# Mutating a nanobody against a bacterial DUF4376 domain

The target is a DUF4376 domain-containing protein from Phenylobacterium deserti, and the binder is a nanobody. Both are numbered sequentially along the chains shown.

Target sequence: MPQPFEAFRRRKLAEVNAAYAEYLAKGFPTAPFEGEPEPETLQCRHDTDRTNWISLQIACFATRDAGLEGELIPAPGIRCTSNRMYRITYGDALARLWVLFDQANAAQANFWRLKDAVRDCPTRQALNDIDLSEGWP

Starting nanobody, the first incumbent: QVQLVESGGGLVQVGGSLRLSCVVSGSTFSTSVVGWYRQAPGKRREMVADIFSNGETSYAGSVKGRFTISRDNAKKTSYLQMNNVKPEDTGVYYCRLLNNSQYWGQGTQVTVSS

Co-folded model of the target and the binder:
Amino acid sequence: MPQPFEAFRRRKLAEVNAAYAEYLAKGFPTAPFEGEPEPETLQCRHDTDRTNWISLQIACFATRDAGLEGELIPAPGIRCTSNRMYRITYGDALARLWVLFDQANAAQANFWRLKDAVRDCPTRQALNDIDLSEGWP
Amino acid sequence: QVQLVESGGGLVQVGGSLRLSCVVSGSTFSTSVVGWYRQAPGKRREMVADIFSNGETSYAGSVKGRFTISRDNAKKTSYLQMNNVKPEDTGVYYCRLLNNSQYWGQGTQVTVSS
Repeated sequence: MPQPFEAFRRRKLAEVNAAYAEYLAKGFPTAPFEGEPEPETLQCRHDTDRTNWISLQIACFATRDAGLEGELIPAPGIRCTSNRMYRITYGDALARLWVLFDQANAAQANFWRLKDAVRDCPTRQALNDIDLSEGWP
Repeated sequence: QVQLVESGGGLVQVGGSLRLSCVVSGSTFSTSVVGWYRQAPGKRREMVADIFSNGETSYAGSVKGRFTISRDNAKKTSYLQMNNVKPEDTGVYYCRLLNNSQYWGQGTQVTVSS
């Protein structure tokens, strides 16, 4: 049964990859900005998005070390999935990035957990029993 | 419904100490960022300290070494210990709970007198 079972395993792994991509595509909620009641979401879909956020985080730490956390981040600010952009302080940006990365890291950990579960399954029934909707933050 | 209630404000002499508390109800606390902000008359509200879900902290340069933020997840409470206070620390102190939403308390007045 190695050929048919391995085909089912590969299909299930593809479904795990798709579930993760679908989760990330929704974006990560961020609290409404001052003076704006509309909810916003931040994109962190892939390495490029994450790298851009990490670059801002580095600036936030450097500004905090210099006592400049009350200064506004450079124009145009944080761009949300709505295409609205917000110039917030470095201090507020750092707090928001913490919330973003906490959720993004939890999603990645769940993705790895599901991949390991698929890899370790001994039977087709065990593969079918893996719930791809579970564990997402 | 989320409520944040600050307490512990009052009059304190220069060089003295004061401890502020923020009690949170109606929202997830343990996975949120808790912050303390302050606003002096005629000035913008400014960040004082944040404490993150893992216990790491961040401080404004003007208070580093003098103030300590802490949290007690079981009590859904954050504390701001203010030591060696200065006149420029005078203002209304607000706590902020940040997760996928943002919530503010009503504030507590701190007045530093010489």

Every structure and every effect on binding described here is a model's computed estimate, plausible perhaps, but never measured at the bench.

1. Could F52M in CDR2, together with N99M in CDR3, give the binder a tighter hold on the target?

Result: No, a looser hold is predicted, and the incumbent stays. In the incumbent, the binder's Phe52 rests against the target's Leu94, Ala95 and Trp98, while its Asn99 lightly meets Ala31 and Val99. The variant's own contacts can't be read reliably. Perhaps flexible methionine replaces the flat ring of phenylalanine poorly beside Trp98, though the two mutations aren't separated.

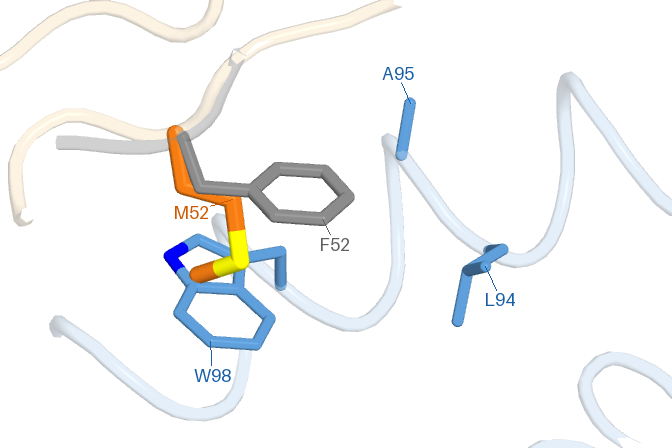
F52M on the binder, laid onto the earlier design's pose, with the target's Leu94, Ala95 and Trp98; the old side chain is gray, the new one orange and the target's residues blue. Here and below, any dashes link polar atoms that lie close in one sampled model; the description keeps to bonds found in a majority of the models.

2. Does pairing R96L with N100G, both in CDR3, strengthen how the binder holds onto the target?

Result: No, binding is predicted to get much weaker, so neither mutation is kept. The binder's Arg96 forms a salt bridge with the target's Asp92, and its Asn100 sits against Pro29. The new arrangement is too uncertain to describe. Still, leucine has no charge to offer Asp92, which probably contributes to the large loss; glycine's share is unknown.

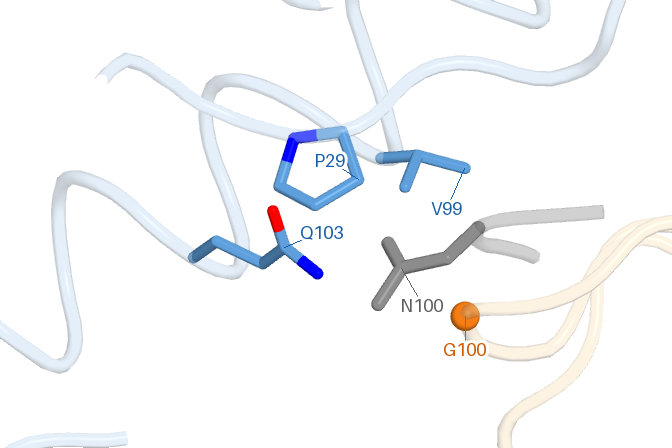
N100G on the binder, with the target's Pro29, Val99 and Gln103.

3. Now stay in CDR3 and take L98V with Q102D. Does this pair do anything to binding at all?

Result: Yes, the model expects it to weaken binding greatly, and the incumbent is unchanged. The binder's Leu98 nestles among the target's Ala95, Arg96 and Val99, and Gln102 makes slight contact with Ala31, Pro32 and Arg96. No dependable contacts are available for the replacements. Valine is nonpolar too, but smaller, so it may fill this site less well.

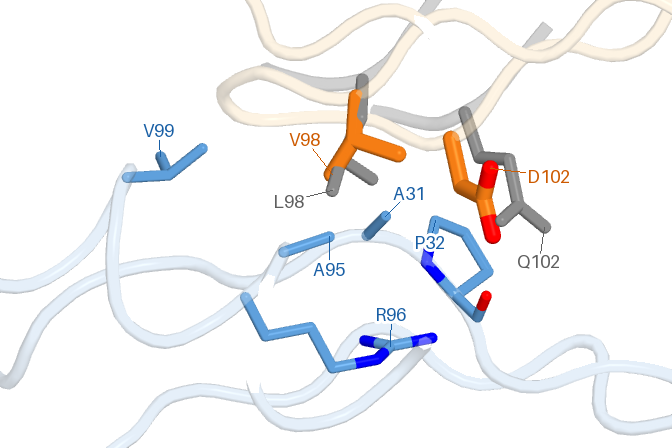
L98V and Q102D on the binder, with the target's Ala31, Pro32, Ala95, Arg96 and Val99.

4. Tell me what F52W in CDR2, made alongside N99V in CDR3, does to affinity for the target.

Result: It lowers the predicted affinity by a large margin, and both mutations are dropped. Phe52 of the binder starts against the target's Leu94, Ala95 and Trp98; Asn99 lightly meets Ala31 and Val99. Tryptophan keeps the aromatic character but is bulkier, so one possible reason is that the site lacks room for it. The variant's placement is too unsure to test that idea.

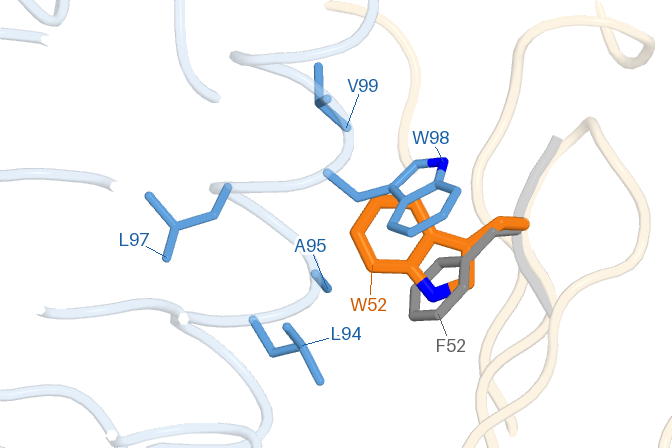
F52W on the binder, laid onto the earlier design's pose, with the target's Leu94, Ala95, Leu97, Trp98 and Val99.

5. Would S58M in CDR2 and Q102R in CDR3 leave the binder binding the target any differently from the incumbent?

Result: Yes, more weakly, by the model's estimate, and the incumbent stands. The binder's Ser58 lies against the target's Arg64, while Gln102 slightly meets Ala31, Pro32 and Arg96. The model doesn't settle where the new side chains go. A plausible cost is the new arginine at 102, which brings positive charge towards the target's positive Arg96.

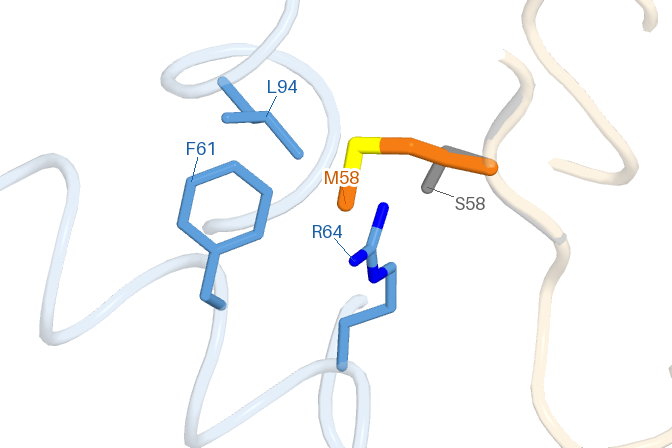
S58M on the binder, laid onto the earlier design's pose, with the target's Phe61, Arg64 and Leu94.

6. With N54D in CDR2 and S101R in CDR3, does the binder become less sticky toward the target?

Result: Yes, less sticky, according to the prediction, and the incumbent carries on unaltered. Asn54 of the binder touches the target's Trp98, and Ser101 only grazes Ala31. The variant's contacts remain unresolved. Asparagine and aspartate are similar in size, so the added negative charge beside a large aromatic residue may be what hurts, but S101R changes charge as well.

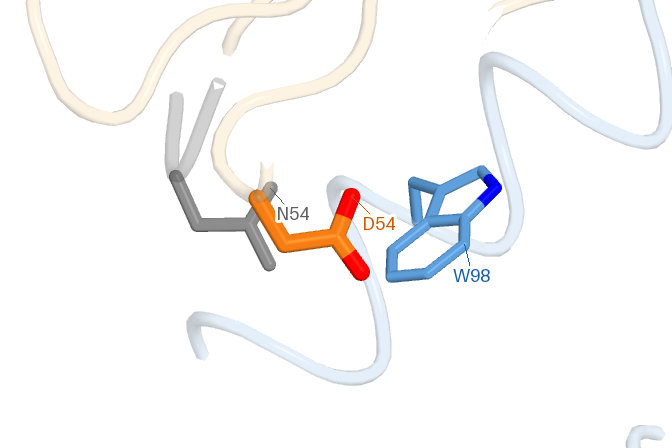
N54D on the binder, with the target's Trp98.

7. Back to position 52 in CDR2: could F52V, with N99G in CDR3, give a tighter hold?

Result: No, a much looser hold is predicted, and the pair is set aside. Phe52 of the binder covers the target's Leu94, Ala95 and Trp98, and Asn99 has light contact with Ala31 and Val99. Valine is nonpolar but far smaller than phenylalanine, so it probably covers less of that patch. Without a trustworthy pose, that remains an inference.

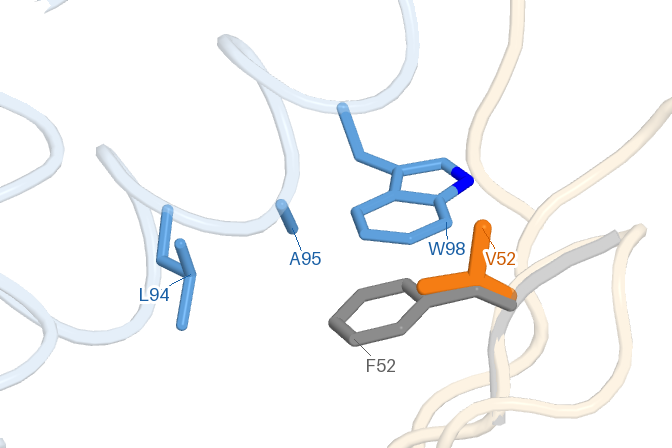
F52V on the binder, laid onto the earlier design's pose, with the target's Leu94, Ala95 and Trp98.

8. Does swapping in F52S in CDR2 and L98N in CDR3 strengthen the binder's grip?

Result: No, predicted binding gets much weaker, and the incumbent remains. Two nonpolar side chains go at once: the binder's Phe52, which meets the target's Leu94, Ala95 and Trp98, and its Leu98, which meets Ala95, Arg96 and Val99. The new contacts can't be pinned down. Small or polar replacements likely suit these largely nonpolar surroundings badly.

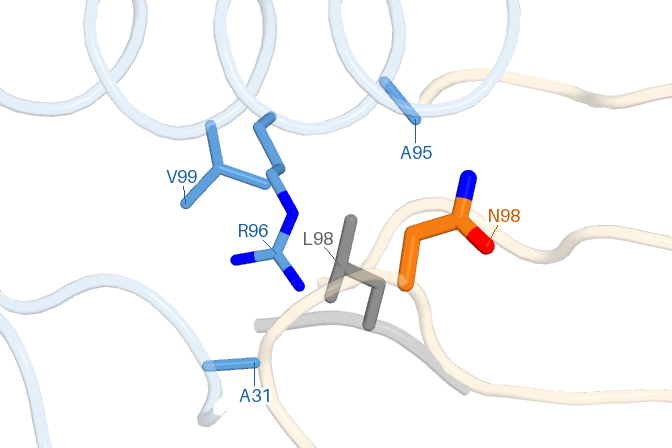
L98N on the binder, laid onto the earlier design's pose, with the target's Ala31, Ala95, Arg96 and Val99.

9. What about F52L in CDR2 with R96T in CDR3: does it do anything to binding at all?

Result: Yes, it is predicted to weaken it, and neither mutation is carried forward. The binder's Phe52 lies over the target's Leu94, Ala95 and Trp98; Arg96 pairs with Asp92 through a salt bridge. The model leaves the new contacts unclear. Threonine is uncharged and can't form that salt bridge, a likely part of the cost, while the effect of leucine isn't isolated.

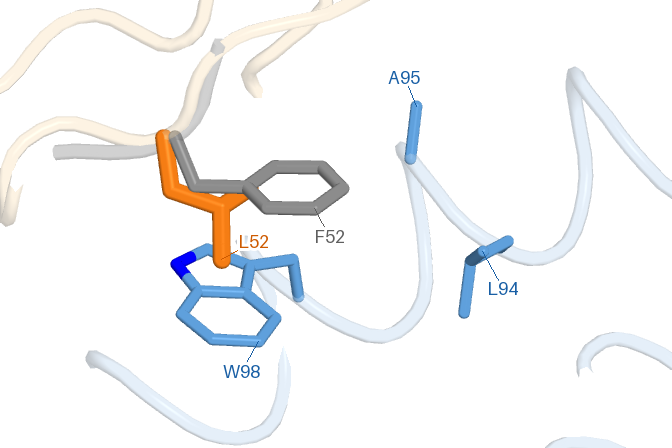
F52L on the binder, laid onto the earlier design's pose, with the target's Leu94, Ala95 and Trp98.

10. Tell me what S58D in CDR2 and S101D in CDR3 do, together, to affinity for the target.

Result: They raise the predicted affinity by a large margin, and the incumbent now carries both. At position 58 of the binder, serine touches the target's Arg64; aspartate touches Arg64 and Leu94. At 101, the slight contact with Ala31 extends to Pro32. Negative Asp58 beside positive Arg64 offers a sensible explanation, although the pair was tried only as a pair.

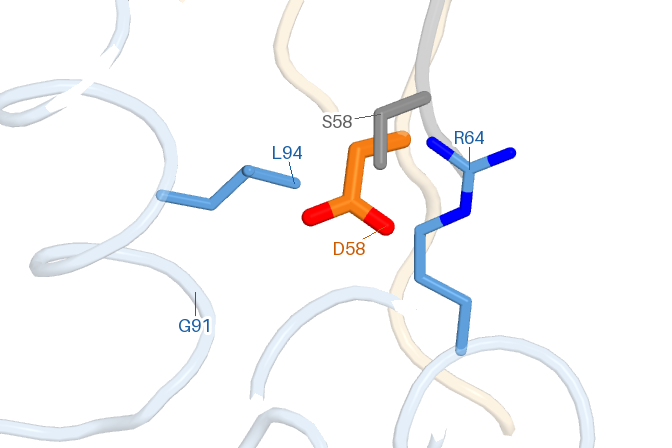
S58D on the binder, with the target's Arg64, Gly91 and Leu94.

11. Would S53I in CDR2 and N100L in CDR3 leave this new incumbent binding any differently?

Result: Yes, much more weakly, the model predicts, and the incumbent is retained. The binder's Ser53 has no lasting contact, whereas Ile53 reaches the target's Asp102. Asn100 touches Pro29 and hydrogen-bonds to Gln103 and, backbone to backbone, to Ala31; Leu100 keeps only contact with Gln103. Asp58 also loses Leu94. Leucine's side chain can't hydrogen-bond, which may explain part of the drop.

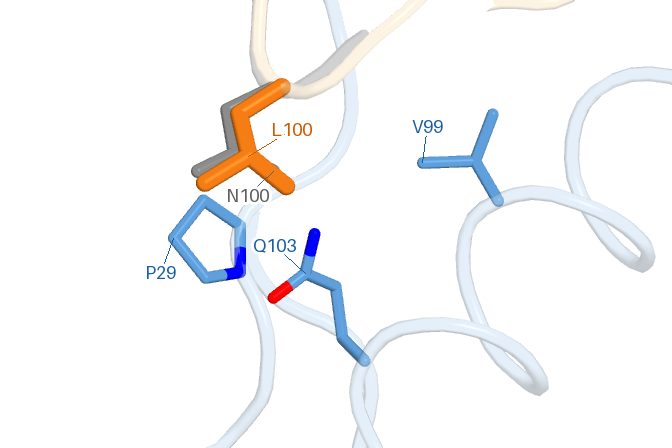
N100L on the binder, with the target's Pro29, Val99 and Gln103.

12. With Y59E at the end of CDR2 and N99Y in CDR3, does the binder become less sticky toward the target?

Result: No, it becomes stickier, by prediction, and both mutations join the incumbent. The binder's Asn99 slightly meets the target's Ala31 and Val99; Tyr99 settles against Val99, Asp102 and Gln103 and hydrogen-bonds to Asp102. Residue 59 touches Glu69 only slightly before and after. Ala60 gains contact with Glu69, while the binder's Lys64 loses a hydrogen bond to the backbone of the target's Arg64. Tyrosine's larger, aromatic and polar side chain plausibly helps, but Y59E isn't tested apart.

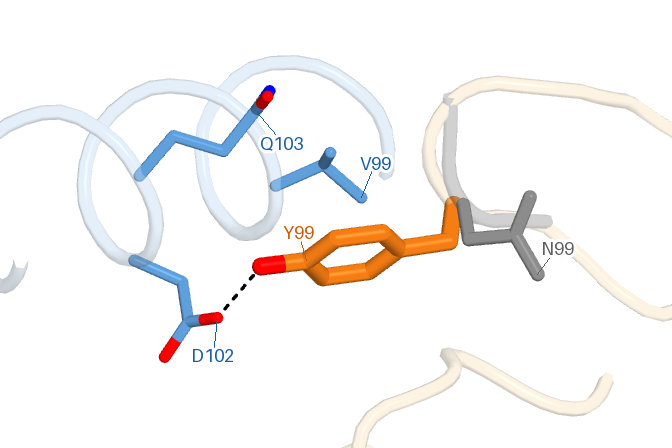
N99Y on the binder, with the target's Val99, Asp102 and Gln103.

13. Could F52L in CDR2, now joined by D101K in CDR3, give a tighter hold?

Result: No, a far looser hold is predicted, and the incumbent keeps Phe52 and Asp101. Phe52 of the binder meets the target's Leu94, Ala95 and Trp98, and Asp101 has slight contact with Ala31 and Pro32. The variant's contacts are not dependable. Leucine lacks an aromatic ring to set beside Trp98, a possible reason, but lysine also reverses the charge at 101.

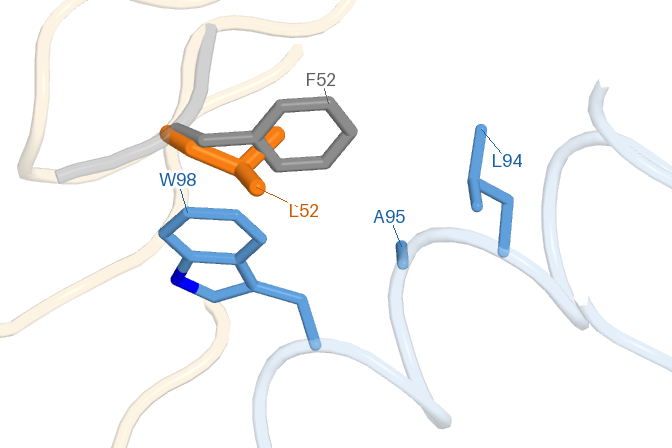
F52L on the binder, laid onto the earlier design's pose, with the target's Leu94, Ala95 and Trp98.

14. Does D50L in CDR2, with Y99G in CDR3, strengthen how the binder holds on?

Result: No, binding is predicted to become much weaker, and both are rejected. The binder's Asp50 lightly touches the target's Gly91 and Ala95. Its Tyr99 meets Val99, Asp102 and Gln103 and hydrogen-bonds to Asp102. Glycine has no side chain to supply those contacts, which probably matters here, though D50L may matter too and the new pose is uncertain.

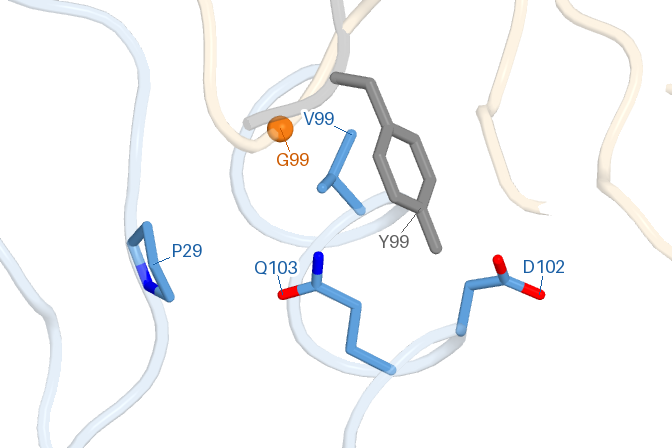
Y99G on the binder, with the target's Pro29, Val99, Asp102 and Gln103.

15. Do T31R in CDR1 and N100T in CDR3 do anything to binding at all?

Result: Yes, the prediction is that they strengthen it, and the incumbent takes on both. The binder's Thr31 has no steady partner, while Arg31 forms a salt bridge with the target's Asp102. Thr100 keeps contact with Pro29 but loses Asn100's hydrogen bonds to Ala31 and Gln103, and Val33 leaves Trp98. The opposite charges of Arg31 and Asp102 may outweigh those losses; the separate effects are unknown.

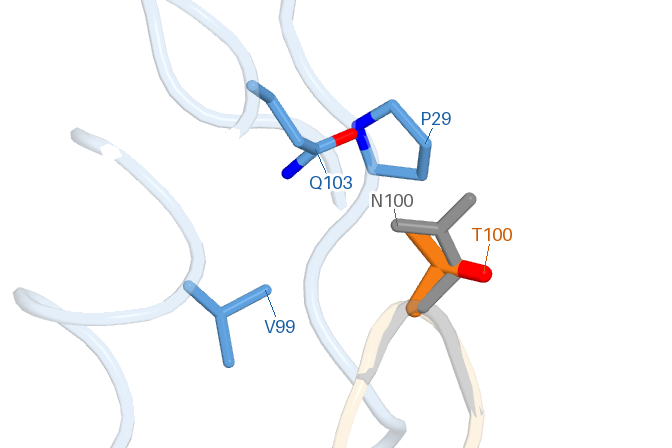
N100T on the binder, with the target's Pro29, Val99 and Gln103.

16. Tell me what F52G in CDR2 and T100I in CDR3 do to affinity.

Result: They lower it, the model predicts, so the incumbent stays. The binder's Phe52 meets the target's Leu94, Ala95 and Trp98; Gly52 has only slight contact with Trp98. Ile100 still touches Pro29, as Thr100 does. Val33 and Glu56 gain contact with Trp98, Glu56 with a hydrogen bond too, while Asn54 loses it. Those gains apparently don't replace the missing aromatic side chain.

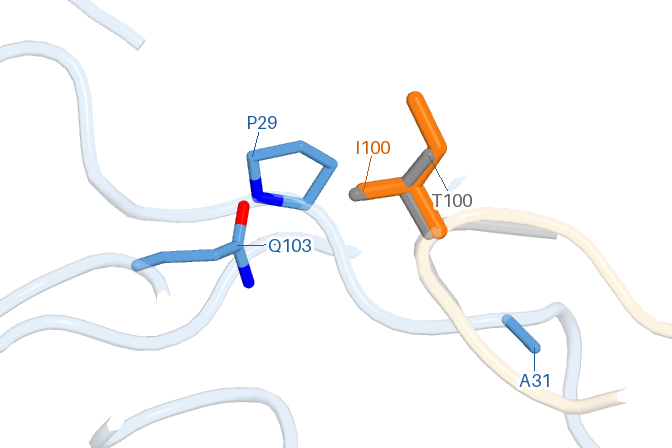
T100I on the binder, with the target's Pro29, Ala31 and Gln103.

17. Would F52Y in CDR2 and R96L in CDR3 leave the binder binding any differently?

Result: Yes, much more weakly in the prediction, and neither is adopted. Tyr52 of the binder keeps the target's Leu94 and Trp98 but not Ala95. Leu96 has no steady contact, so Arg96's salt bridge with Asp92 is gone, probably a major cost. Glu56 gains Trp98 and Thr100 a backbone-to-backbone hydrogen bond with Ala31, but Met47 loses Glu69, Thr57 its backbone hydrogen bond to Arg64, and Asp58 its contact with Leu94.

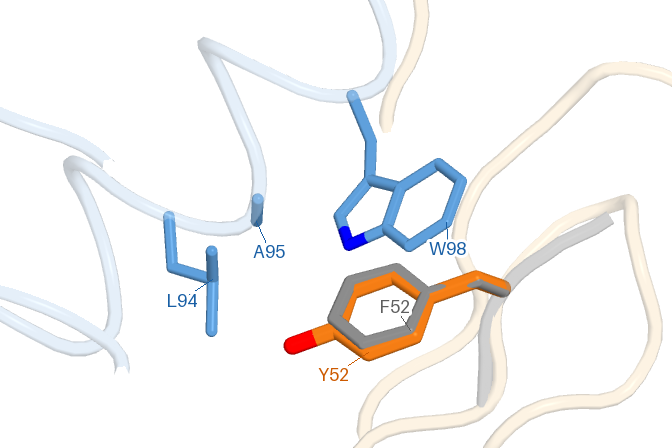
F52Y on the binder, with the target's Leu94, Ala95 and Trp98.

18. With E56M in CDR2 and Y99N in CDR3, does the binder become less sticky?

Result: Yes, less sticky, as modelled, and the incumbent is left alone. The binder's Met56 gains fuller contact with the target's Phe61, Arg64 and Trp98, where Glu56 only skims Arg64 and Trp98. Asn99, however, retains just slight contact with Ala31 and Val99, losing Tyr99's hydrogen bond to Asp102. Val33 gains contact with Trp98, Ser53 a hydrogen bond to it, and Thr100 a backbone-to-backbone one with Ala31. Losing the larger tyrosine may outweigh these gains.

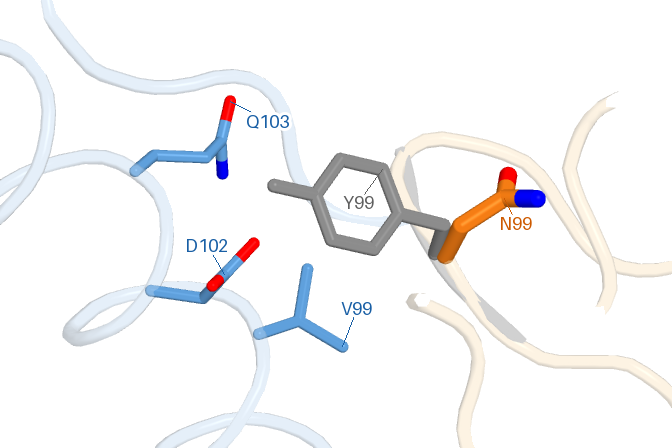
Y99N on the binder, with the target's Val99, Asp102 and Gln103.

The overall best is therefore the incumbent from trial 15, carrying T31R, S58D, Y59E, N99Y, N100T and S101D. It is predicted to bind far more strongly than the starting nanobody.

Final sequence: QVQLVESGGGLVQVGGSLRLSCVVSGSTFSRSVVGWYRQAPGKRREMVADIFSNGETDEAGSVKGRFTISRDNAKKTSYLQMNNVKPEDTGVYYCRLLYTDQYWGQGTQVTVSS

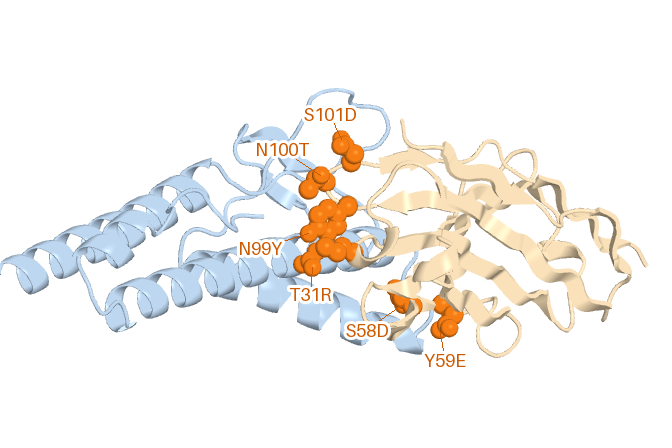
The whole final complex, with the target pale blue, the binder pale orange and the side chains that differ from the start shown as orange spheres.

What does this target want from a binder? The predictions favor phenylalanine at binder position 52, against the target's Leu94, Ala95 and Trp98. Methionine, tryptophan, valine, serine, leucine, glycine and tyrosine all accompany weaker predictions there, though always with a second mutation. They also favor a nonpolar leucine at 98, beside Ala95, Arg96 and Val99; valine and asparagine fare worse in pairs.

Charge should match its surroundings. Arg96 facing Asp92 is worth keeping, since leucine and threonine both appear in weaker variants. Arg31 facing Asp102 and Asp58 near Arg64 appear in improved ones. At 99, a large side chain that is both aromatic and polar looks best: tyrosine meets Val99, Asp102 and Gln103, while methionine, valine, glycine and asparagine do less well in their pairings.

Some lessons are softer. Threonine at 100 belongs to the best design, whereas glycine, leucine and isoleucine come with losses, yet none is tested alone. Aspartate at 101 travels with a gain, and arginine or lysine there with losses, but its contacts are too slight to say why. Glu59 arrives with Tyr99, so its own value is unknown. The predictions advise against shrinking or replacing Phe52, removing the charge of Arg96, or trading Tyr99 for something small.